Researcher: A loop proline, flanked by threonine and isoleucine, marks this site on a fluoroacetyl-CoA-specific thioesterase-like domain-containing protein from the Terrabacteria group.

The target sequence is: MALEPGLVGELEIIVSEKDTAAAIGEQFGLPAVLSTPQIVNLMETAAYTAMAPYLKEGQSSVGASINIKHLAATPIGMKVRFRAEVTAVEGRRLTFKVEAWDEVEKVAEGEHGRFIIDIKRFNDNFQKKIKSA

The starting nanobody is: QVQLQESGGGLVQPGGSLRLSCAASGFTFSSYYMYWVRQAPEKGLEWVSTIRDDGSSTYYKDSVKGRFTVSRDNAKNTLYLQMNSLKPEDAAQYYCATFDRSFPFIEYRGQGTQVTVSS

Predicted starting complex, target first:
Amino acid sequence: MALEPGLVGELEIIVSEKDTAAAIGEQFGLPAVLSTPQIVNLMETAAYTAMAPYLKEGQSSVGASINIKHLAATPIGMKVRFRAEVTAVEGRRLTFKVEAWDEVEKVAEGEHGRFIIDIKRFNDNFQKKIKSA
Amino acid sequence: QVQLQESGGGLVQPGGSLRLSCAASGFTFSSYYMYWVRQAPEKGLEWVSTIRDDGSSTYYKDSVKGRFTVSRDNAKNTLYLQMNSLKPEDAAQYYCATFDRSFPFIEYRGQGTQVTVSS
Repeated sequence: MALEPGLVGELEIIVSEKDTAAAIGEQFGLPAVLSTPQIVNLMETAAYTAMAPYLKEGQSSVGASINIKHLAATPIGMKVRFRAEVTAVEGRRLTFKVEAWDEVEKVAEGEHGRFIIDIKRFNDNFQKKIKSA
Repeated sequence: QVQLQESGGGLVQPGGSLRLSCAASGFTFSSYYMYWVRQAPEKGLEWVSTIRDDGSSTYYKDSVKGRFTVSRDNAKNTLYLQMNSLKPEDAAQYYCATFDRSFPFIEYRGQGTQVTVSS
């Protein structure tokens, strides 16, 4: 069993004050609804959940792209379900369809890209960048 | 046209109680989550409480849990906030609010009702 299209990750939250746009920008009077940045965070978490069982020891993934539309407001206290489905696998690059639904309607949708890394090699390469500065 | 009108504010001593009401019209009240927000001097708007459209679940800011109770009567299109054990930090203009379902960043809010807690 390998990483392949059709793998799914899901998670559900109940929106709390910390998940809202108001928590980001209280001084700007932003509304107390689920924020776009938190939607992105949870969609990425769902995507990682889909692929994590199929990663080899010493592997992980990093986010490479995100392109979503935020379609509707979700108030504090409402449940939101996030779903990420692998739609393409191209070597170490995975593409996901991502969606979010509250108790009433679809609230976000789009695409997310992740790249499989070997943790040791990634860290070693990052050290080269630090030393060359 | 969406209309929200708050009432029931007033002057109360610390430890006292007040019950706020919010009369709603111009939308299908029973299909909307409703919430209370407040604005104190030198602070921005602060979320206080949320109630589900059917009233089955309620949510509270940590600082008011156990003291405030949000409720609704969908037959009367009315939202309530029972405030017990009031503290000076609860003094604020209180507003009921909801969001337009067609325009996700449009909030509807009433004119508010003033709660004053004398020390």

Modeller: Every structure and outcome here is a computed view of the interface, not a laboratory measurement. Numbering runs sequentially along each chain, without an antibody scheme.

Researcher: What does the mutation Y33E do in CDR1?

Modeller: It scores level with the start, which remains the current lead. Glutamate still touches target Pro75 but gives up tyrosine's packing on Met78 and hydrogen bond to Glu103. Binder Arg101 gains bonds to target Ala73 and Asp102, perhaps compensating.

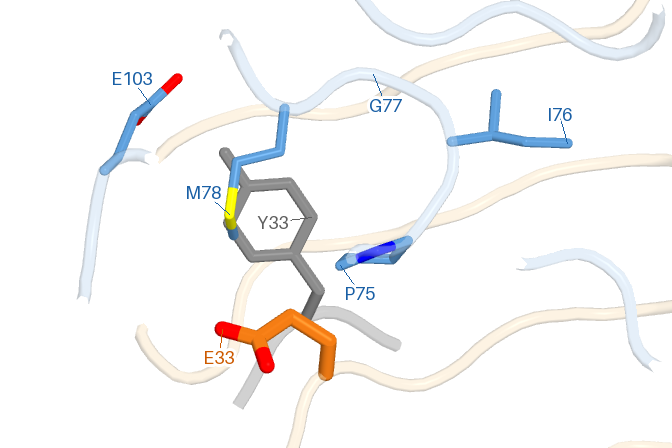
Y33E is shown with the old side chain gray, the new one orange, and target residues including Pro75, Met78 and Glu103 blue. Throughout, dashed lines are the polar contacts of just the one model drawn; only those that persist from model to model count as bonds in the text.

Researcher: And P104Y, in CDR3?

Modeller: The predicted effect is negative. The proline rests against target Leu71 and Ala72, whereas the variant cannot be placed reliably. Tyrosine may be too bulky here.

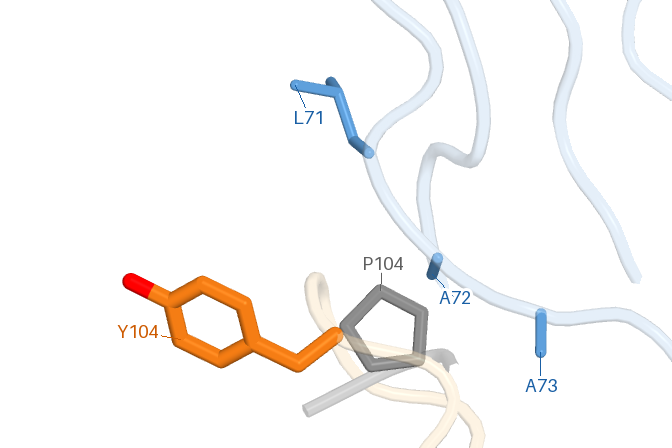
P104Y is overlaid on the earlier pose beside target Leu71, Ala72 and Ala73.

Researcher: What about R101K in the same loop?

Modeller: It scores below the start. Arginine lies against target Val104; with lysine, no dependable arrangement emerges. Positive charge alone seems insufficient.

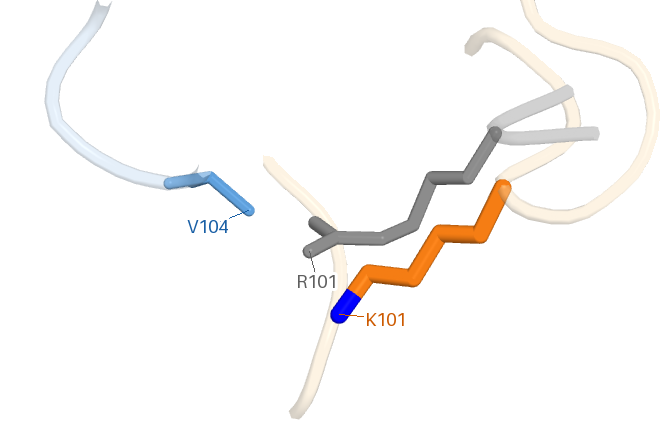
R101K appears beside target Val104.

Researcher: How does F99R, also in CDR3, fare?

Modeller: It underperforms in silico. Phenylalanine covers target Pro31 and Val33, a nonpolar patch that probably suits a charge poorly. The variant's placement is uncertain.

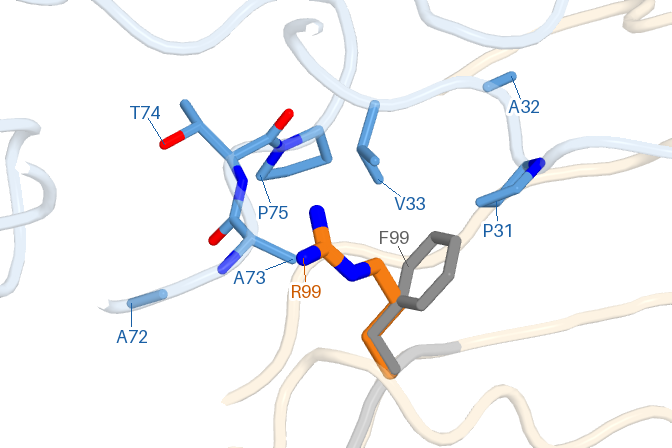
F99R is laid onto the earlier pose near target Pro31, Val33 and Pro75.

Researcher: And F99K with F105L, both in CDR3?

Modeller: The modelled interface deteriorates, so the start stays. Binder Phe99 meets that nonpolar patch while Phe105 only grazes target His70, and replacing both leaves no convincing pose. Either mutation could be responsible.

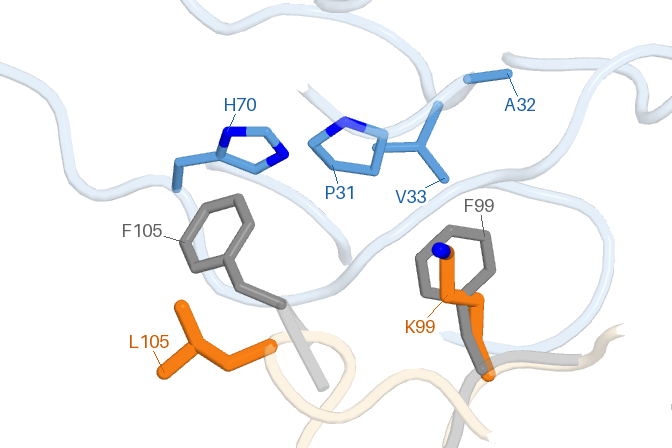
F99K and F105L are superimposed on the earlier pose near target Pro31, Val33 and His70.

Researcher: What about Y33W together with D53Q in CDR2?

Modeller: This variant outperforms the start in silico and becomes the current lead. Tryptophan loses the hydrogen bond to target Glu103 but spreads across Gly77 as well as Pro75 and Met78. Neither residue at binder position 53 makes lasting contact. The pose shifts, with binder Phe99 reaching target Pro75 and binder Arg101 hydrogen-bonding to target Ala73's backbone. The broader ring may help, but neither mutation can be credited alone.

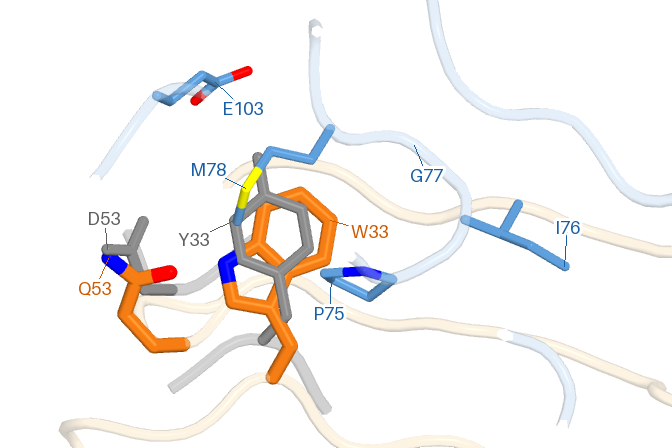
Y33W and D53Q are shown with target Pro75, Gly77, Met78 and Glu103.

Researcher: What does F105L alone do to this lead?

Modeller: The predicted effect is strongly negative. In the current lead, the ring nestles against target His70, Leu71, Ala72 and Ala73. Leucine, though also hydrophobic, leaves the complex without a trustworthy arrangement.

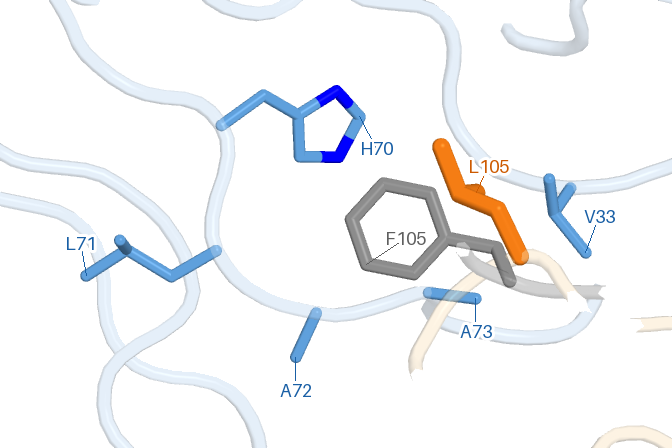
F105L is drawn with target Val33 and His70 through Ala73.

Researcher: And R101L?

Modeller: It scores far below the current lead. Arginine now hydrogen-bonds to target Ala73's backbone, forms salt bridges with Asp102 and Glu105, and leans on Val104. Leucine has no charge or side-chain donors, which may explain why its pose is unresolved.

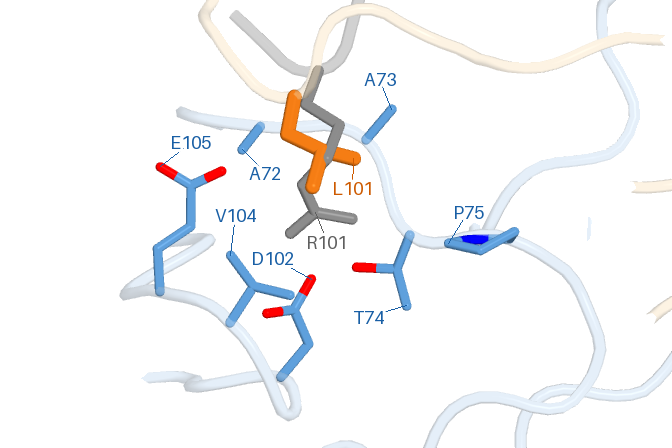
R101L appears among target Ala73, Asp102, Val104 and Glu105.

Researcher: How about F105I?

Modeller: The modelled interface deteriorates. Isoleucine keeps target Ala73 and reaches Val33, but leaves His70, Leu71 and Ala72. Binder Phe103 picks up target His70, apparently without making up the difference.

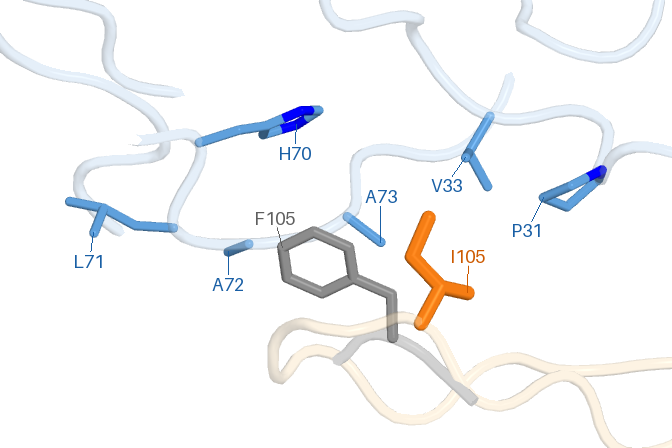
F105I is shown near target Val33 and His70 through Ala73.

Researcher: And F105S?

Modeller: That variant underperforms in silico. Small, polar serine merely brushes target Ala73, where phenylalanine spans His70 through Ala73, though lost packing may not be the whole explanation.

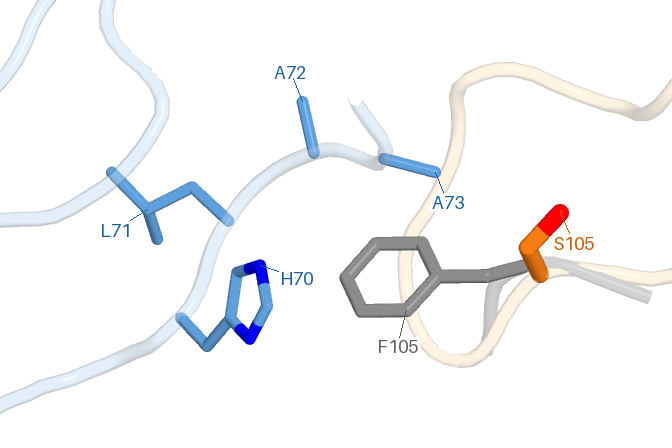
F105S is drawn beside target His70 through Ala73.

Researcher: What happens with F103P and P104S in CDR3?

Modeller: The pair scores about the same, and the current lead stays. Binder position 103 goes from skimming target His70 and Leu71 to skimming only Leu71, while position 104 has no consistent contact either way. The pose shifts, parting binder Phe99 from target Pro75 and breaking binder Arg101's bonds to target Ala73. The contacts do not explain why this is tolerated.

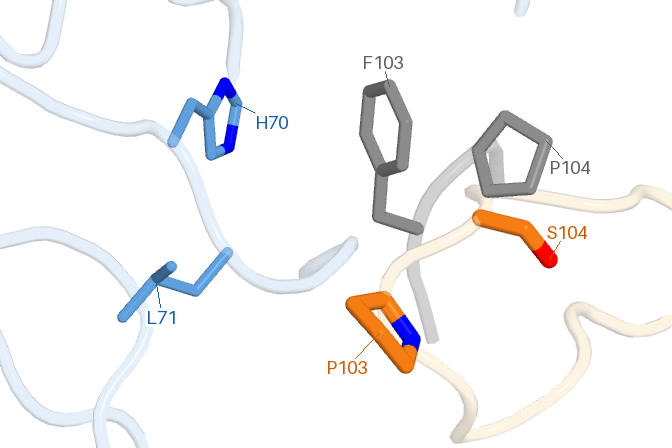
F103P and P104S appear with target His70 and Leu71.

Researcher: What about F99V?

Modeller: The predicted effect is positive, and the mutation is carried forward. Valine keeps target Val33 while releasing Ala73 and Pro75. Meanwhile, binder Tyr35 settles against target Ala32, and binder Arg109 hydrogen-bonds to target Gly29's backbone. A smaller nonpolar side chain may let neighbouring surfaces approach.

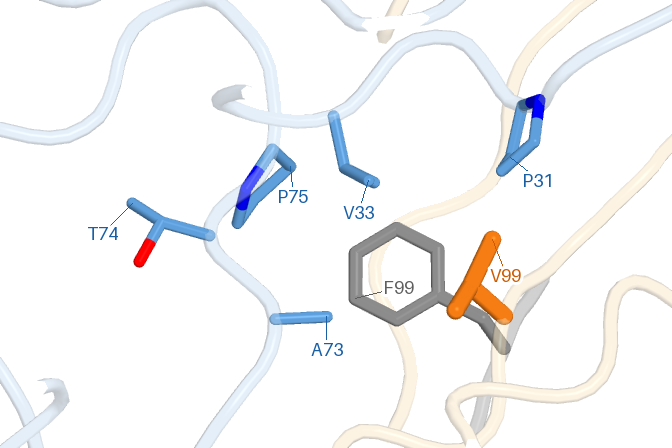
F99V is shown with target Pro31, Val33, Ala73 and Pro75.

Researcher: How does W33F compare?

Modeller: It is essentially neutral, so tryptophan stays. Phenylalanine covers the same target residues, Pro75, Gly77 and Met78, and binder Thr50 gains contact with target Ile76. The smaller ring appears sufficient.

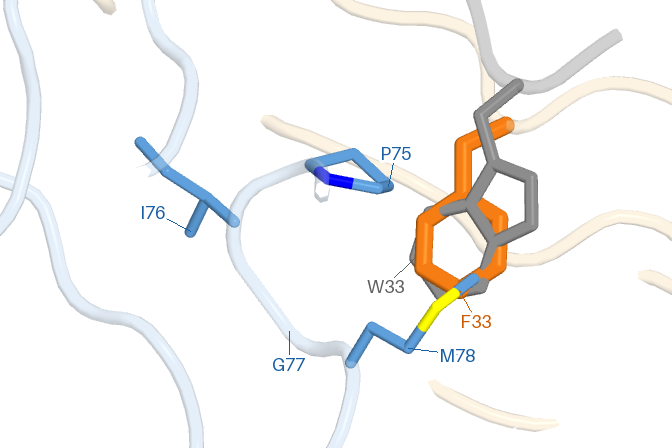
W33F is drawn beside target Pro75 through Met78.

Researcher: And W33E combined with F105L?

Modeller: The modelled interface deteriorates sharply. The rings facing the target's Pro75 region and His70 through Ala73 are both removed, and no reliable pose remains. F105L could account for this, given its earlier effect alone, but glutamate's share is unknown.

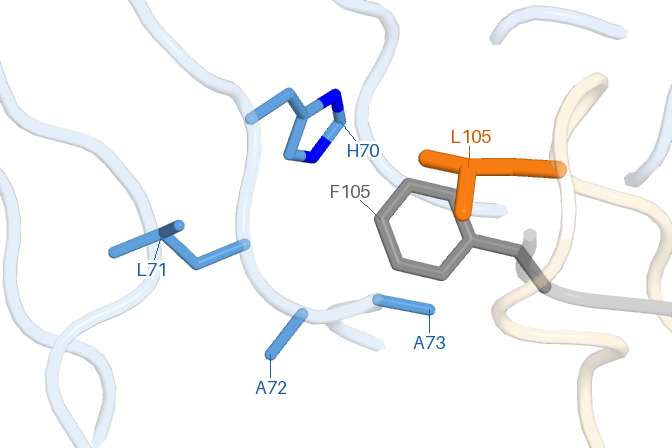
The F105L mutation of this pair appears beside target His70 through Ala73.

Researcher: What does R52Y do in CDR2?

Modeller: It scores above the current lead and replaces it. Arginine's salt bridge to target Glu103 gives way to packing on Pro75 and Met78, plus hydrogen bonds to the backbone of Ile76 and Met78. Tyrosine plausibly suits this stretch by pairing a nonpolar ring with a hydroxyl. Binder Trp33 cedes target Met78, while binder Arg101 adds packing against target Glu105.

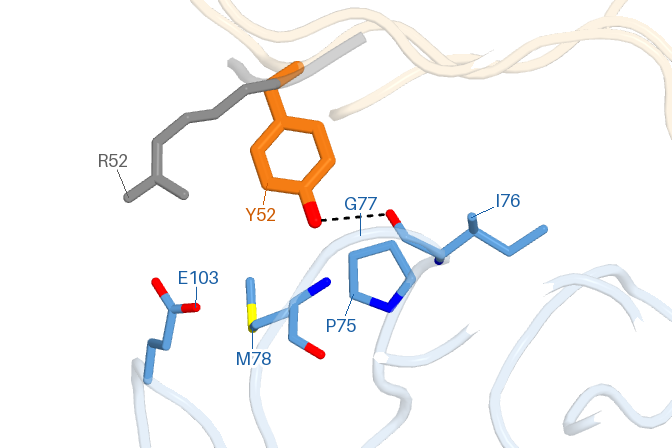
R52Y is shown with target Pro75, Ile76, Met78 and Glu103.

Researcher: And F105A?

Modeller: The prediction hardly changes, and phenylalanine stays. Alanine trades the ring's packing along target His70 through Ala73 for a glancing touch on Ala73. Contacts do not explain this tolerance when leucine, isoleucine and serine underperform. The intervening mutations may reduce reliance on this position.

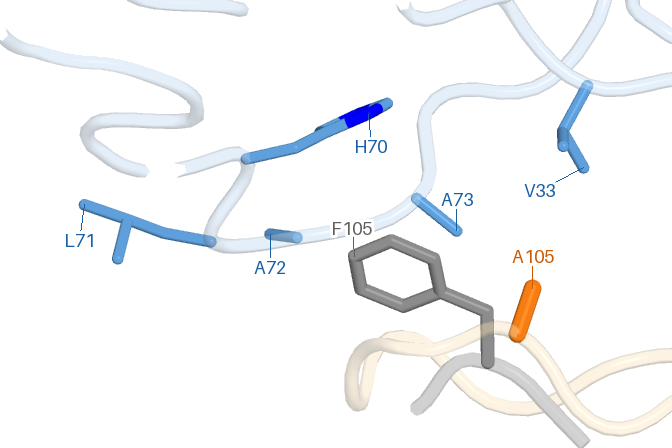
F105A appears near target Val33 and His70 through Ala73.

Researcher: Which design is best overall?

Modeller: The one carrying Y33W, R52Y, D53Q and F99V. It scores far above the start, with moderate confidence in its predicted interface.

Its sequence is: QVQLQESGGGLVQPGGSLRLSCAASGFTFSSYWMYWVRQAPEKGLEWVSTIYQDGSSTYYKDSVKGRFTVSRDNAKNTLYLQMNSLKPEDAAQYYCATVDRSFPFIEYRGQGTQVTVSS

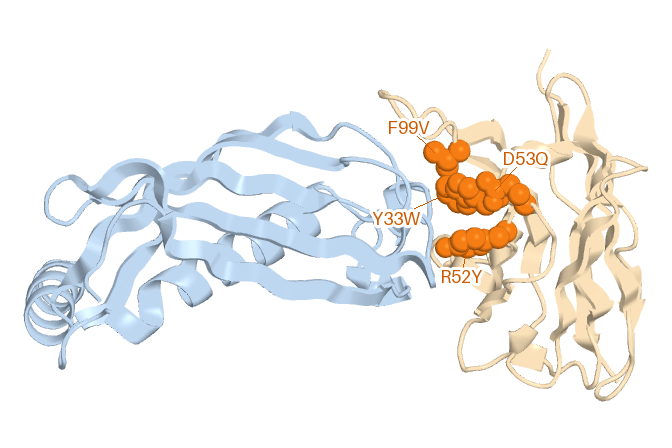
The whole complex shows the target in pale blue and the binder in pale orange, with side chains that differ from the start as orange spheres.

Researcher: What does this target want from a binder?

Modeller: The predictions favor aromatics around target Pro75: tryptophan or phenylalanine at binder position 33, and tyrosine at 52 to reach the backbone too. They favor small, nonpolar valine at 99 against target Val33, and arginine at 101 engaging target Ala73, Asp102 and Glu105. In the binder's framework, Trp47 packs against target Glu17, Ala32 and Ile76, and binder Lys61 pairs with target Glu17, though no variant tests these.

Binder Phe105 suits target His70 through Ala73, although alanine scores similarly in the best design. The predictions argue against leucine, isoleucine or serine there, positive charge at 99, lysine or leucine at 101, and tyrosine at 104, each judged in an earlier design.